# Fitting a nanobody to a helical face of 4a-hydroxytetrahydrobiopterin dehydratase

Nonpolar side chains gain from being buried, whereas charged ones pay a price for leaving water. This site on 4a-hydroxytetrahydrobiopterin dehydratase from an Actinomycetes bacterium presented both together: two helical stretches and their neighboring loops, with alanine, valine and leucine set among acidic and basic residues. A 122-residue nanobody was modeled against it, and each mutant was compared with the baseline, the best design up to that point. All structures and verdicts on binding were predictions drawn from a modeled interface, and none was measured.

Target sequence: MSSAAPLSHEVIDAALADSPWVRDGDVMTLTKTCGSFPESLGFVVAVGAIAESLDHHPDIAIAYTKVTLRVSTHDAGALTEKDLELAARVDKLA

Starting nanobody: QVQLQESGGGSVQPGGSLTLSCAASGYISDDYVVGWFRQAPGKENEGVAAINIKKDKTTYADSVKGRFTISRDNAKDTVYLRMNSLKPEDTAIYYCASLQHDPRTGRYSLYWGQGTQVTVSS

Computed backbone of the complex, before any changes:
Amino acid sequence: MSSAAPLSHEVIDAALADSPWVRDGDVMTLTKTCGSFPESLGFVVAVGAIAESLDHHPDIAIAYTKVTLRVSTHDAGALTEKDLELAARVDKLA
Amino acid sequence: QVQLQESGGGSVQPGGSLTLSCAASGYISDDYVVGWFRQAPGKENEGVAAINIKKDKTTYADSVKGRFTISRDNAKDTVYLRMNSLKPEDTAIYYCASLQHDPRTGRYSLYWGQGTQVTVSS
């Protein structure tokens, strides 16, 4: 039941040094423009598989070829290592 | 298993300086972040500063920007927090923590030190 421990914004920002994810408050956001609509759907499906395996799910928005992911750890009221694990796994997708 | 040892705490007058050290052992890669946190009596933990060891990226809380500097020793296992222009509100127990990342699995693990007291008073 208990969630991961809250991480400070300073630790999160340092962890995201080379990542395309951006922190705004207690939310991490990734925006990706795909080469086609089918590619954007494929990316969303891959993200979904990662989220399900981690039992930690981002909000996902698709606008044609643009996909926006937003993730936070609601029950901690903060960002946690769960958010970073999701981001790291998503970053491994080409 | 990562173990962390803080040192360098003590008492100073307002405007004084201290340097804290966080010595680490047992880490399994160079892909980690070291953060400094502090807790004053009756208050929540707050972040102070962090450094990404692999990328050498530093971050600071607004309340300490321009006064505190986080750095690392190149050979090493040691992260420093140089604290200048200290104020009474900087009085707290200071903890270092290490956020270890295993790039093979994507997992993060968090390890804490025992804490060191910093007191700033007239």

In the starting model, the binder's first two recognition loops, CDR1 and CDR2, joined part of its framework in covering the target helix from Glu10 to Ala15 and the adjoining loops. The third, CDR3, reached target Leu7 and the helix bearing Glu81, Leu84 and Glu85.

## The end of CDR3 and the surface around target Val11

The first mutant, p.Leu110Thr, replaced a CDR3 leucine that rested against target Leu7. It came out ahead in the prediction and became the baseline. Thr110 hydrogen-bonded to target Glu81 through both backbone and side chain, while binder Leu99 took up contact with Leu7. The likely benefit was that a carboxylate gained a polar partner while the nearby leucine stayed covered.

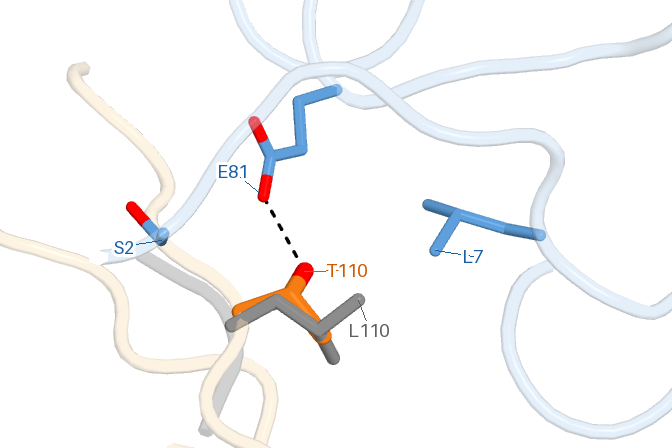
The p.Leu110Thr change, with the old side chain in gray, the new one in orange and target Ser2, Leu7 and Glu81 in blue. Here and below, any dashes link polar atoms that lie close in one sampled model; the text counts only contacts that most of the models share.

Next, p.Gly35Asn was paired with p.Ala50Asp. Gly35 in CDR1 had only grazed target Val11, and Ala50 in CDR2 had lain against target Glu10 and Val11. The pair was computed to be strongly unfavorable. No reliable bound arrangement emerged, so new contacts could not be read. Crowding around Val11 and repulsion between the aspartate and Glu10 were both plausible causes.

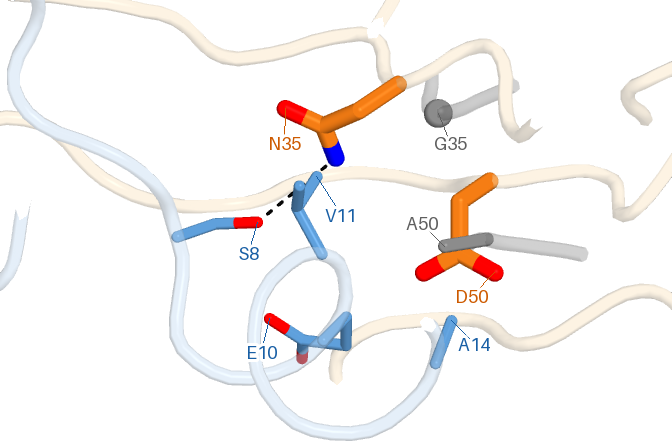
The p.Gly35Asn and p.Ala50Asp changes beside target Ser8, Glu10, Val11 and Ala14.

In CDR3, p.His101Phe and p.Thr110Arg replaced a histidine that brushed target Ala88 and the threonine bonded to target Glu81. This mutant was computed to be favorable, and both changes were carried forward. Phe101 settled against Ala88. Arg110 formed a salt bridge with Glu81, lay along target Ala5 and Leu7, and hydrogen-bonded to the Ala5 backbone, although binder Leu99 drew back from target Leu7 and Val11. Arginine's long stem and charged tip seemed suited to this mixed surface, but its contribution could not be separated from the phenylalanine's.

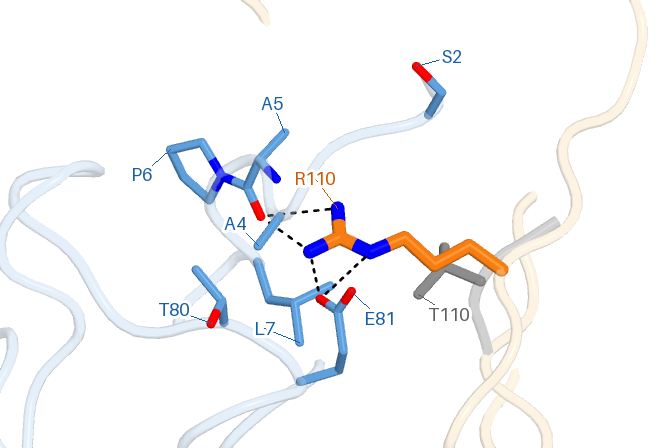
The p.Thr110Arg change with nearby target residues, including Ala5, Leu7 and Glu81.

## The faces of the two helices

The changes p.Val33Phe and p.Tyr108Lys involved both helices. Val33 in CDR1 had nestled among target Val11, Ala14 and Ala15. Tyr108 in CDR3 had covered target Glu81, Leu84 and Glu85, with its backbone hydrogen-bonded to Glu85. The mutant came out far behind in the prediction and could not be placed with confidence. Phenylalanine may have been too large for the valine's space, and lysine may have been a poor cover for Leu84 despite the acids nearby.

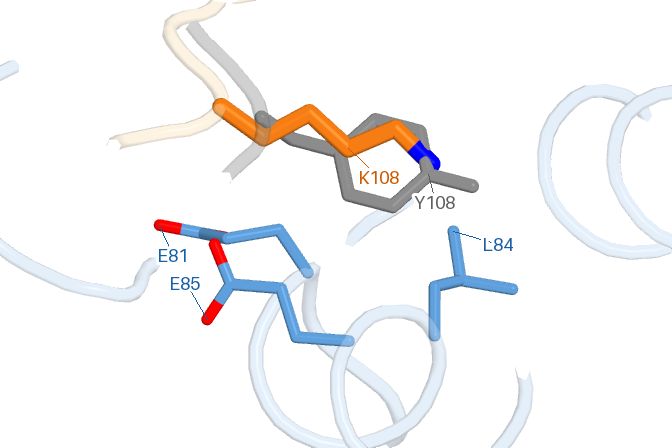
The p.Tyr108Lys change, laid onto the earlier design's pose, with target Glu81, Leu84 and Glu85.

Another mutant combined p.Arg107Glu with p.Tyr108Trp. Next to the tyrosine's patch on the helix, binder Arg107 had made a salt bridge with target Glu85 while lying near the like charge of target Lys82. The result was computed to be highly unfavorable. Trp108 still covered Glu81, Leu84 and Glu85 and also reached target Ala15, but lacked the backbone hydrogen bond. Glu107 put a negative charge close to Glu85, and turning that attraction into repulsion probably contributed.

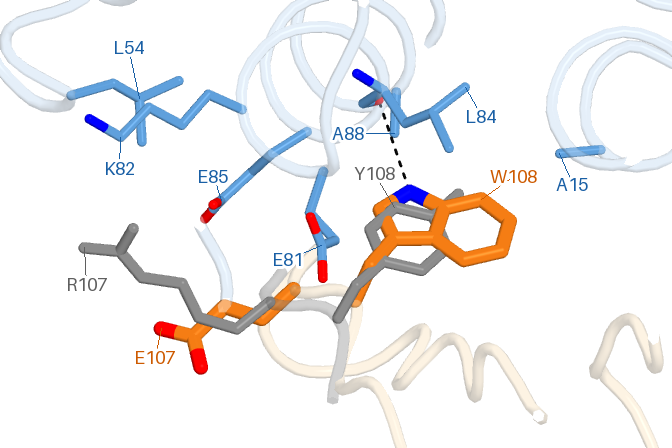
The p.Arg107Glu and p.Tyr108Trp changes among target residues including Ala15, Lys82, Leu84 and Glu85.

With p.Val33Asn and p.Ala50Ser, polar groups replaced two binder side chains that both touched target Val11. In the prediction this pair fell far behind, with no dependable pose. A reasonable inference was that the nonpolar patch offered an amide and a hydroxyl little in return for shedding their water.

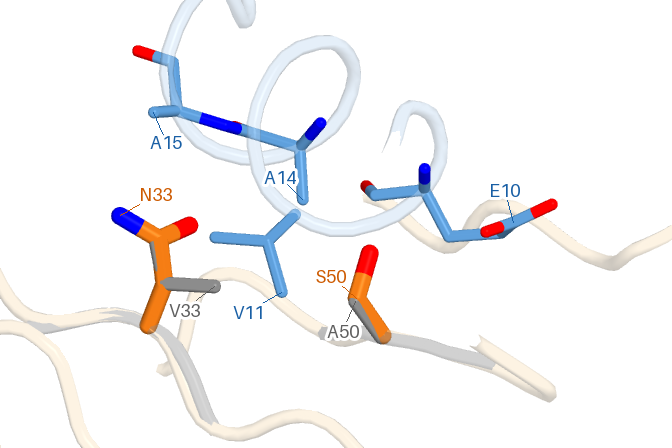
The p.Val33Asn and p.Ala50Ser changes, overlaid on the earlier design's pose, with target Glu10, Val11, Ala14 and Ala15.

The change p.Gly35Val then accompanied p.Tyr108Lys, altering the glycine at the edge of target Val11 and the ring over target Leu84. The combination was computed to be very unfavorable, and its placement was uncertain. Both mutants containing Lys108 had now behaved this way, but so had both that enlarged Gly35, so either change could have been responsible.

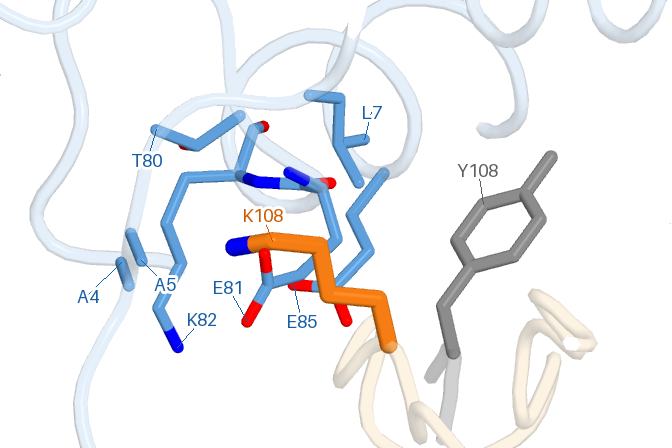
The p.Tyr108Lys change, superimposed on the earlier design's pose, near target Leu7, Glu81, Lys82 and Glu85.

Together, p.Val33Ala and p.Ala50Gly shortened the binder side chains flanking target Val11. They came out well behind the baseline in the prediction, by a large margin. Ala33 retained target Ala14 and Ala15, and Gly50 only skimmed target Glu10 and Ala14, so neither held Val11. Binder Leu99 gained contact with target Leu7, Val11 and Leu84, while binder Thr59 and Arg110 lost their packing against target Ala14 and Ala5, respectively. The smaller residues probably left the helix loosely fitted.

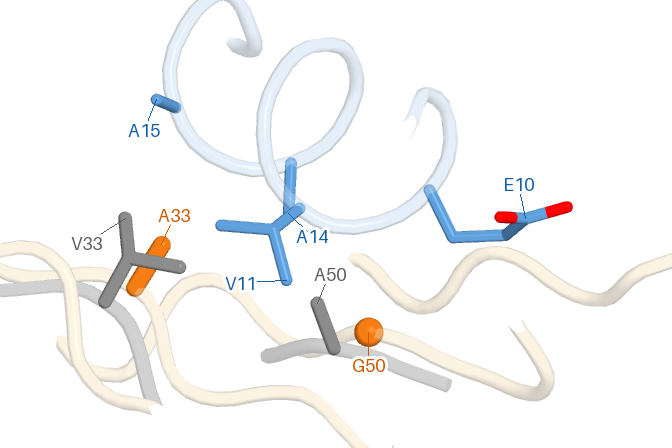
The p.Val33Ala and p.Ala50Gly changes facing target Glu10, Val11, Ala14 and Ala15.

The following mutant carried p.Leu99Val and p.Tyr108Phe. Binder Leu99 had only light contact with target Leu7, Val11, Glu81 and Leu84, while Tyr108 lay across the Glu81 helix. It was computed to be unfavorable. Phe108 preserved the tyrosine's contacts, Val99 leaned on Leu7, and binder Asn52 lost touch with target Ala17. These modest differences did not clearly explain the result.

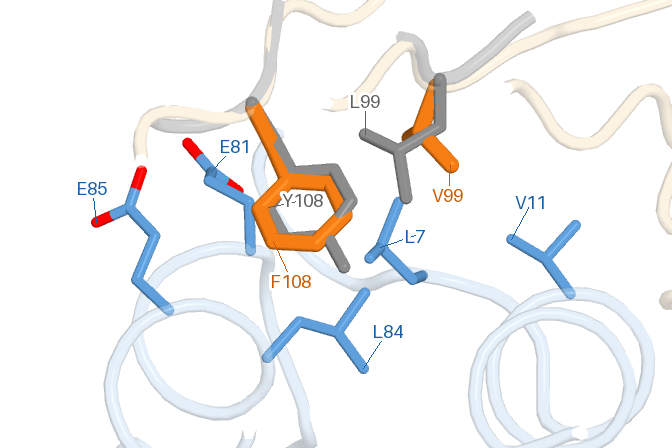
The p.Leu99Val and p.Tyr108Phe changes with target Leu7, Val11, Glu81, Leu84 and Glu85.

## The rim of the interface

The single change p.Ser109Lys affected a CDR3 serine with no lasting target contact. It came out about level in the prediction and was not kept. Lysine found no steady partner either, suggesting that this side chain lay outside the interface.

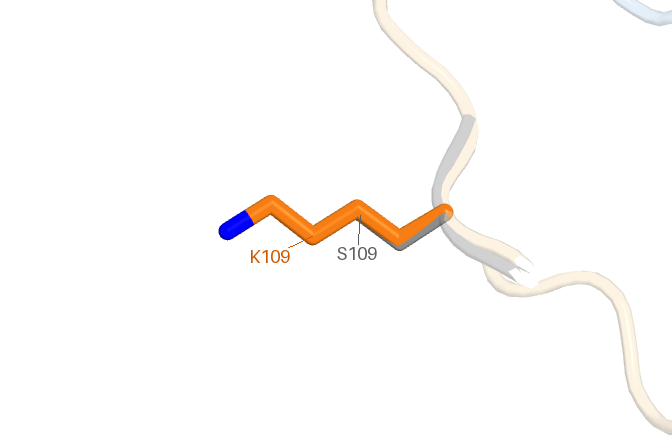
The p.Ser109Lys change, with no target residue near enough to be drawn.

In CDR2, p.Lys55Trp and p.Lys57Ser replaced lysines that both touched target Ala17, with Lys55 also reaching target Asp18. The pair was computed to be roughly neutral, and the baseline stood. Trp55 met the same residues, whereas Ser57 merely grazed target Ala14 and Ala17. This edge apparently did not depend on positive charge, although opposing effects could have canceled.

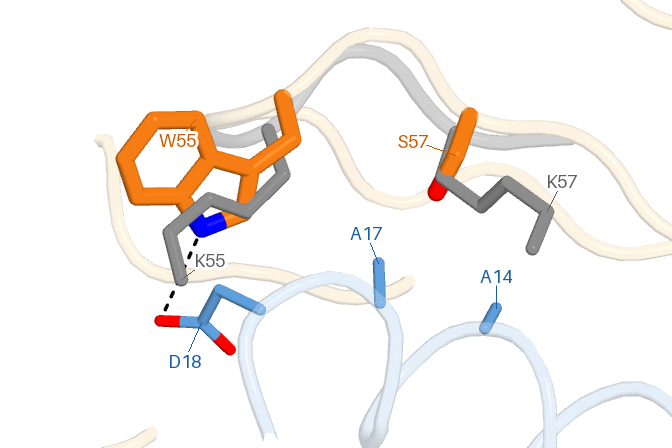
The p.Lys55Trp and p.Lys57Ser changes next to target Ala14, Ala17 and Asp18.

On its own, p.Arg107Asn replaced the arginine that paired with target Glu85 near target Lys82. The prediction was essentially unchanged, so the baseline kept arginine. Asn107 made only faint contact with target Glu85 and Arg89, but the backbone of binder Thr105 gained a hydrogen bond to Arg89. That bond and relief from Lys82 may have offset the lost salt bridge.

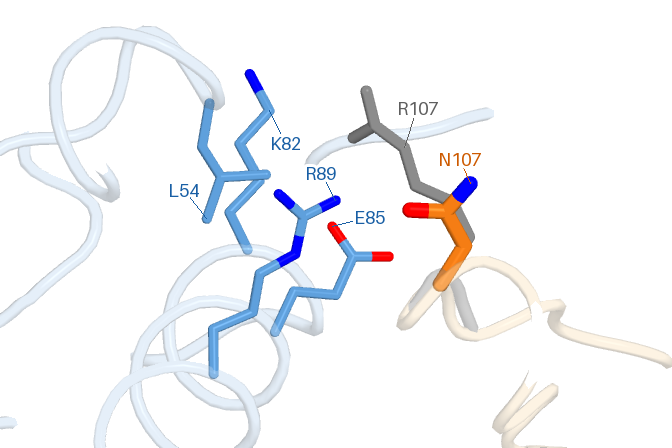
The p.Arg107Asn change with target Leu54, Lys82, Glu85 and Arg89.

At the same stretch, p.Arg107Asp and p.Tyr108Thr exchanged the salt-bridging arginine and the ring covering target Leu84. This mutant landed far behind in the prediction. Asp107 formed a salt bridge with target Arg89 but sat near the like charge of target Glu85. Thr108 kept its contacts with target Glu81 and Glu85 but no longer reached Leu84. Repulsion and lost nonpolar cover may have outweighed the new ion pair.

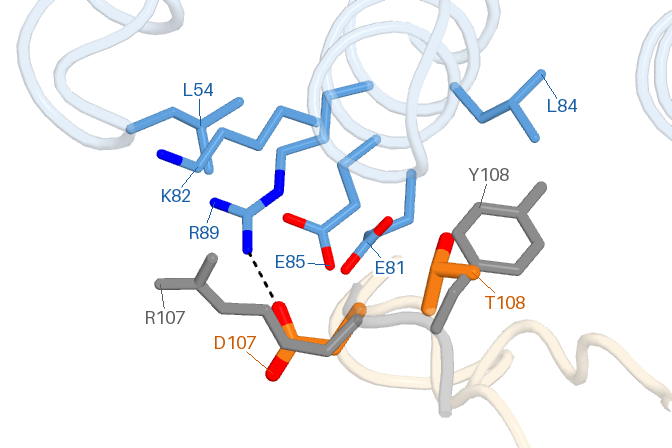
The p.Arg107Asp and p.Tyr108Thr changes amid target residues including Leu84, Glu85 and Arg89.

## Around target Leu7 and Glu81

The changes p.Ala50Pro and p.Arg110Val replaced the alanine against target Glu10 and Val11 and the arginine spanning target Ala5, Leu7 and Glu81. They were computed to be strongly unfavorable, and the model gave no trustworthy pose. Proline, which lacks a backbone NH, may have distorted its strand, while valine could not have supplied the salt bridge.

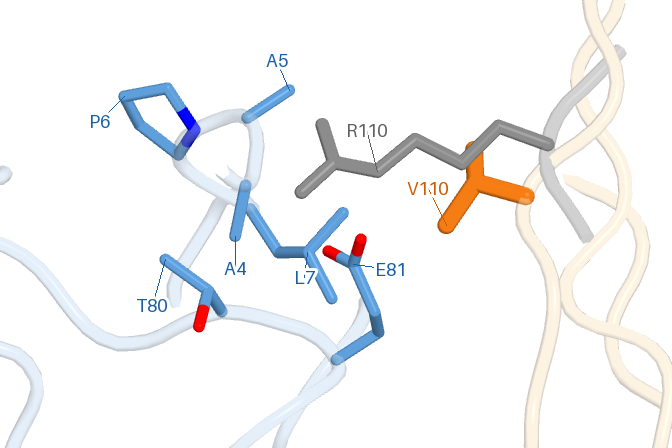
The p.Arg110Val change near target residues including Ala5, Leu7 and Glu81.

Then p.Gly106Leu, at a glycine that scarcely met target Glu85, was combined with p.Arg110Ile, at the arginine paired with target Glu81. The mutant came out about even in the prediction and was not adopted. Leu106 reached target Arg89 and Lys92. Ile110 touched Glu81 without the arginine's polar bonds, and binder Asn52 lost target Ala17. A gain at one position may have balanced a loss at the other.

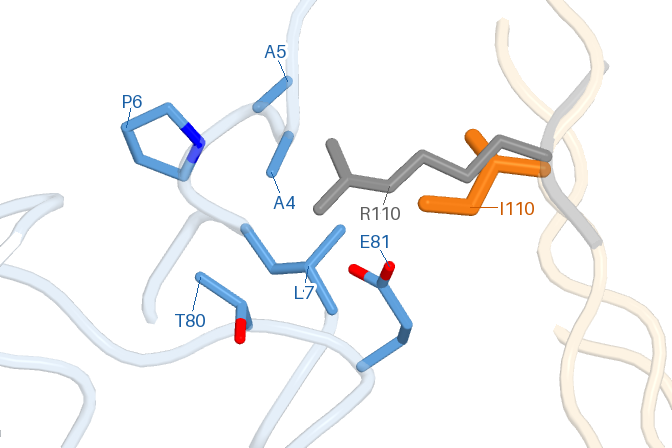
The p.Arg110Ile change alongside target residues including Ala5, Leu7, Thr80 and Glu81.

The lone change p.Leu99Thr altered the leucine lying loosely among target Leu7, Val11, Glu81 and Leu84. It was computed to be highly unfavorable. Thr99 only brushed Leu7 and Val11, while binder Asn52 and Arg110 lost their packing against target Ala17 and Ala5, respectively. Despite its light contacts, leucine probably filled a nonpolar space or supported the shape of CDR3.

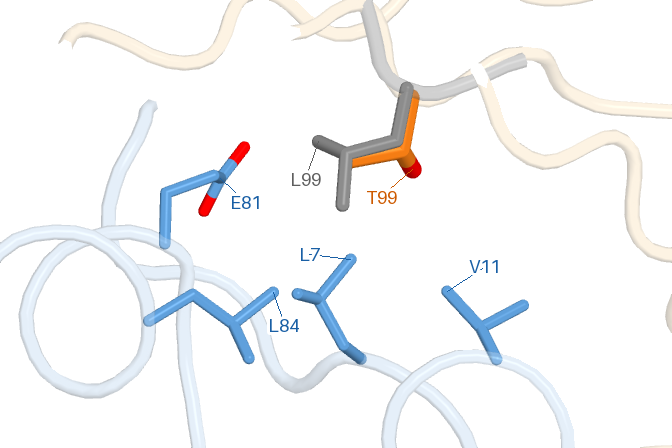
The p.Leu99Thr change with target Leu7, Val11, Glu81 and Leu84.

## The edges near target Arg89 and Asp18

Two changes seen before, p.Gly106Leu and p.Arg107Asn, were next made together, at the glycine skimming target Glu85 and the arginine paired with it. This mutant came out ahead in the prediction and became the baseline. Leu106 lay against target Arg89 and Lys92, and Asn107 against Glu85. Arg89 hydrogen-bonded to Asn107 and to the backbones of binder Thr105 and Leu106. Binder Asn52 and Tyr108 lost contact with target Ala17 and Glu81, respectively. Since asparagine alone had been neutral, leucine appeared to make the difference, perhaps by covering the nonpolar stems of the basic residues, and perhaps with help from its new neighbor.

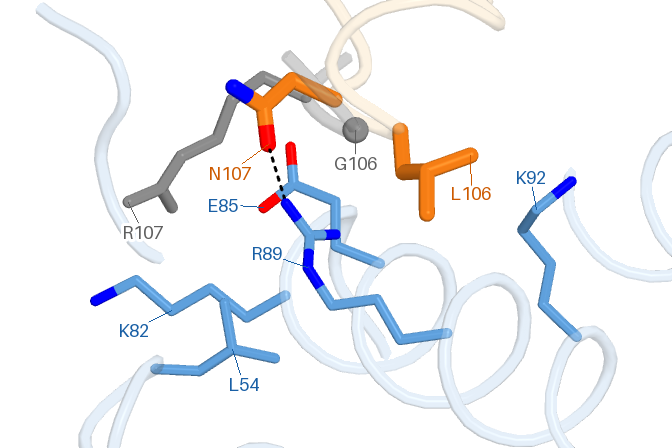
The p.Gly106Leu and p.Arg107Asn changes by target residues including Glu85, Arg89 and Lys92.

The change p.Lys55Asn was tried with p.Leu99Val. Binder Lys55 had rested on target Ala17 and Asp18 and hydrogen-bonded to the Ala17 backbone, while Leu99 retained its light contacts around target Leu7. The pair was computed to be unfavorable. Asn55 hydrogen-bonded to Asp18 instead, Val99 pressed on Leu7, and binder Arg110 gained packing against target Glu81. The contacts gave no clear explanation, though every mutant that shortened Leu99 had fallen behind.

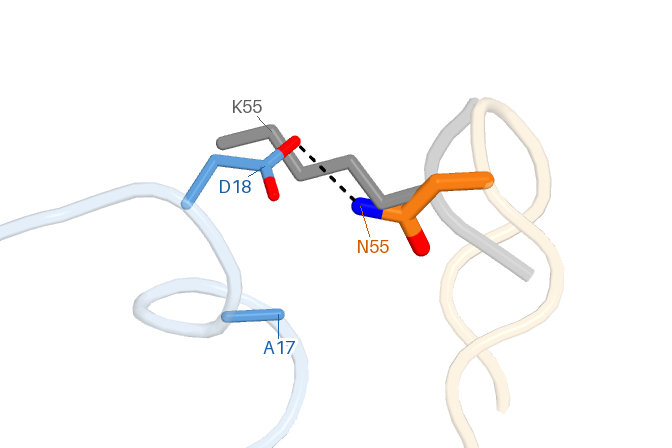
The p.Lys55Asn change beside target Ala17 and Asp18.

With p.Lys55Ser and p.Tyr108Trp, the lysine on target Ala17 and Asp18 changed along with the tyrosine on target Leu84 and Glu85. The mutant came out behind in the prediction. Ser55 hardly reached its former partners, while Trp108 kept the tyrosine's contacts and added target Ala15 and Glu81. Either the lost lysine contacts or an awkward fit of the larger ring could have been the cause.

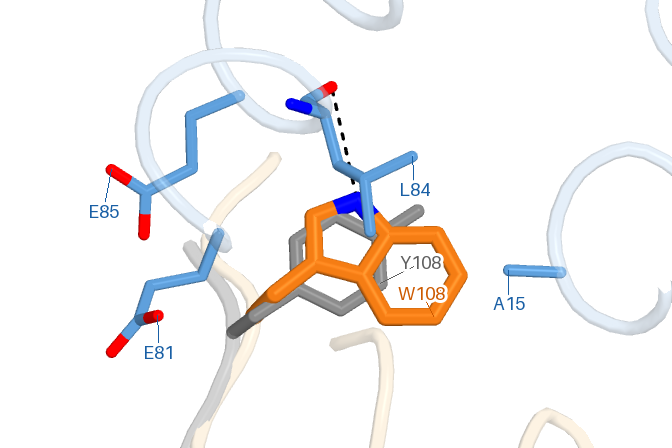
The p.Tyr108Trp change with target Ala15, Glu81, Leu84 and Glu85.

## The whole interface

The best design carried p.His101Phe, p.Gly106Leu, p.Arg107Asn and p.Leu110Arg. It came out far ahead of the starting nanobody in the prediction, with a confidently modeled interface.

Final nanobody: QVQLQESGGGSVQPGGSLTLSCAASGYISDDYVVGWFRQAPGKENEGVAAINIKKDKTTYADSVKGRFTISRDNAKDTVYLRMNSLKPEDTAIYYCASLQFDPRTLNYSRYWGQGTQVTVSS

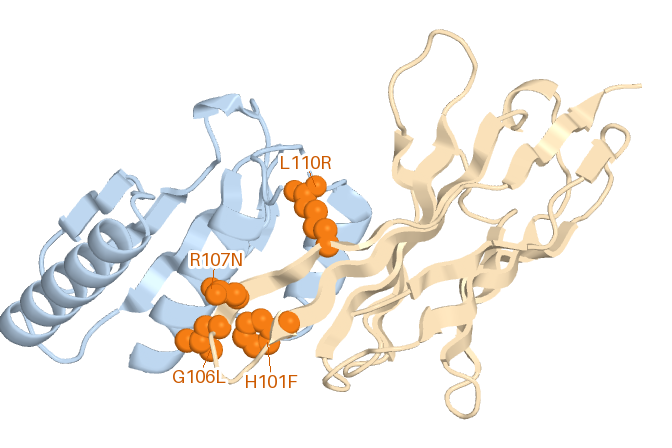
The final complex, with the target in pale blue, the binder in pale orange and the side chains that differ from the start as orange spheres.

The predictions favored a closely fitted nonpolar center, with binder Val33, Gly35 and Ala50 around target Val11, Leu99 beside them, and Tyr108 across target Leu84 and Glu85. Every mutant that altered one of these fell behind, although only Leu99 was changed alone. In CDR2, Asn52 and Thr59 hydrogen-bonded to the target helix's backbone but were never varied.

Around that center, the predictions favored a binder residue at 110 able to form polar bonds with target Glu81, best seen as arginine accompanied by Phe101 on target Ala88. They also favored Leu106 with the uncharged Asn107 beside target Arg89. Binder positions 55, 57 and 109 tolerated some substitution without predicted gain. The pattern argued against resizing the central side chains or making them polar, against removing the ring at 108, and, from paired changes only, against placing acids at 50 or 107 beside the target's glutamates.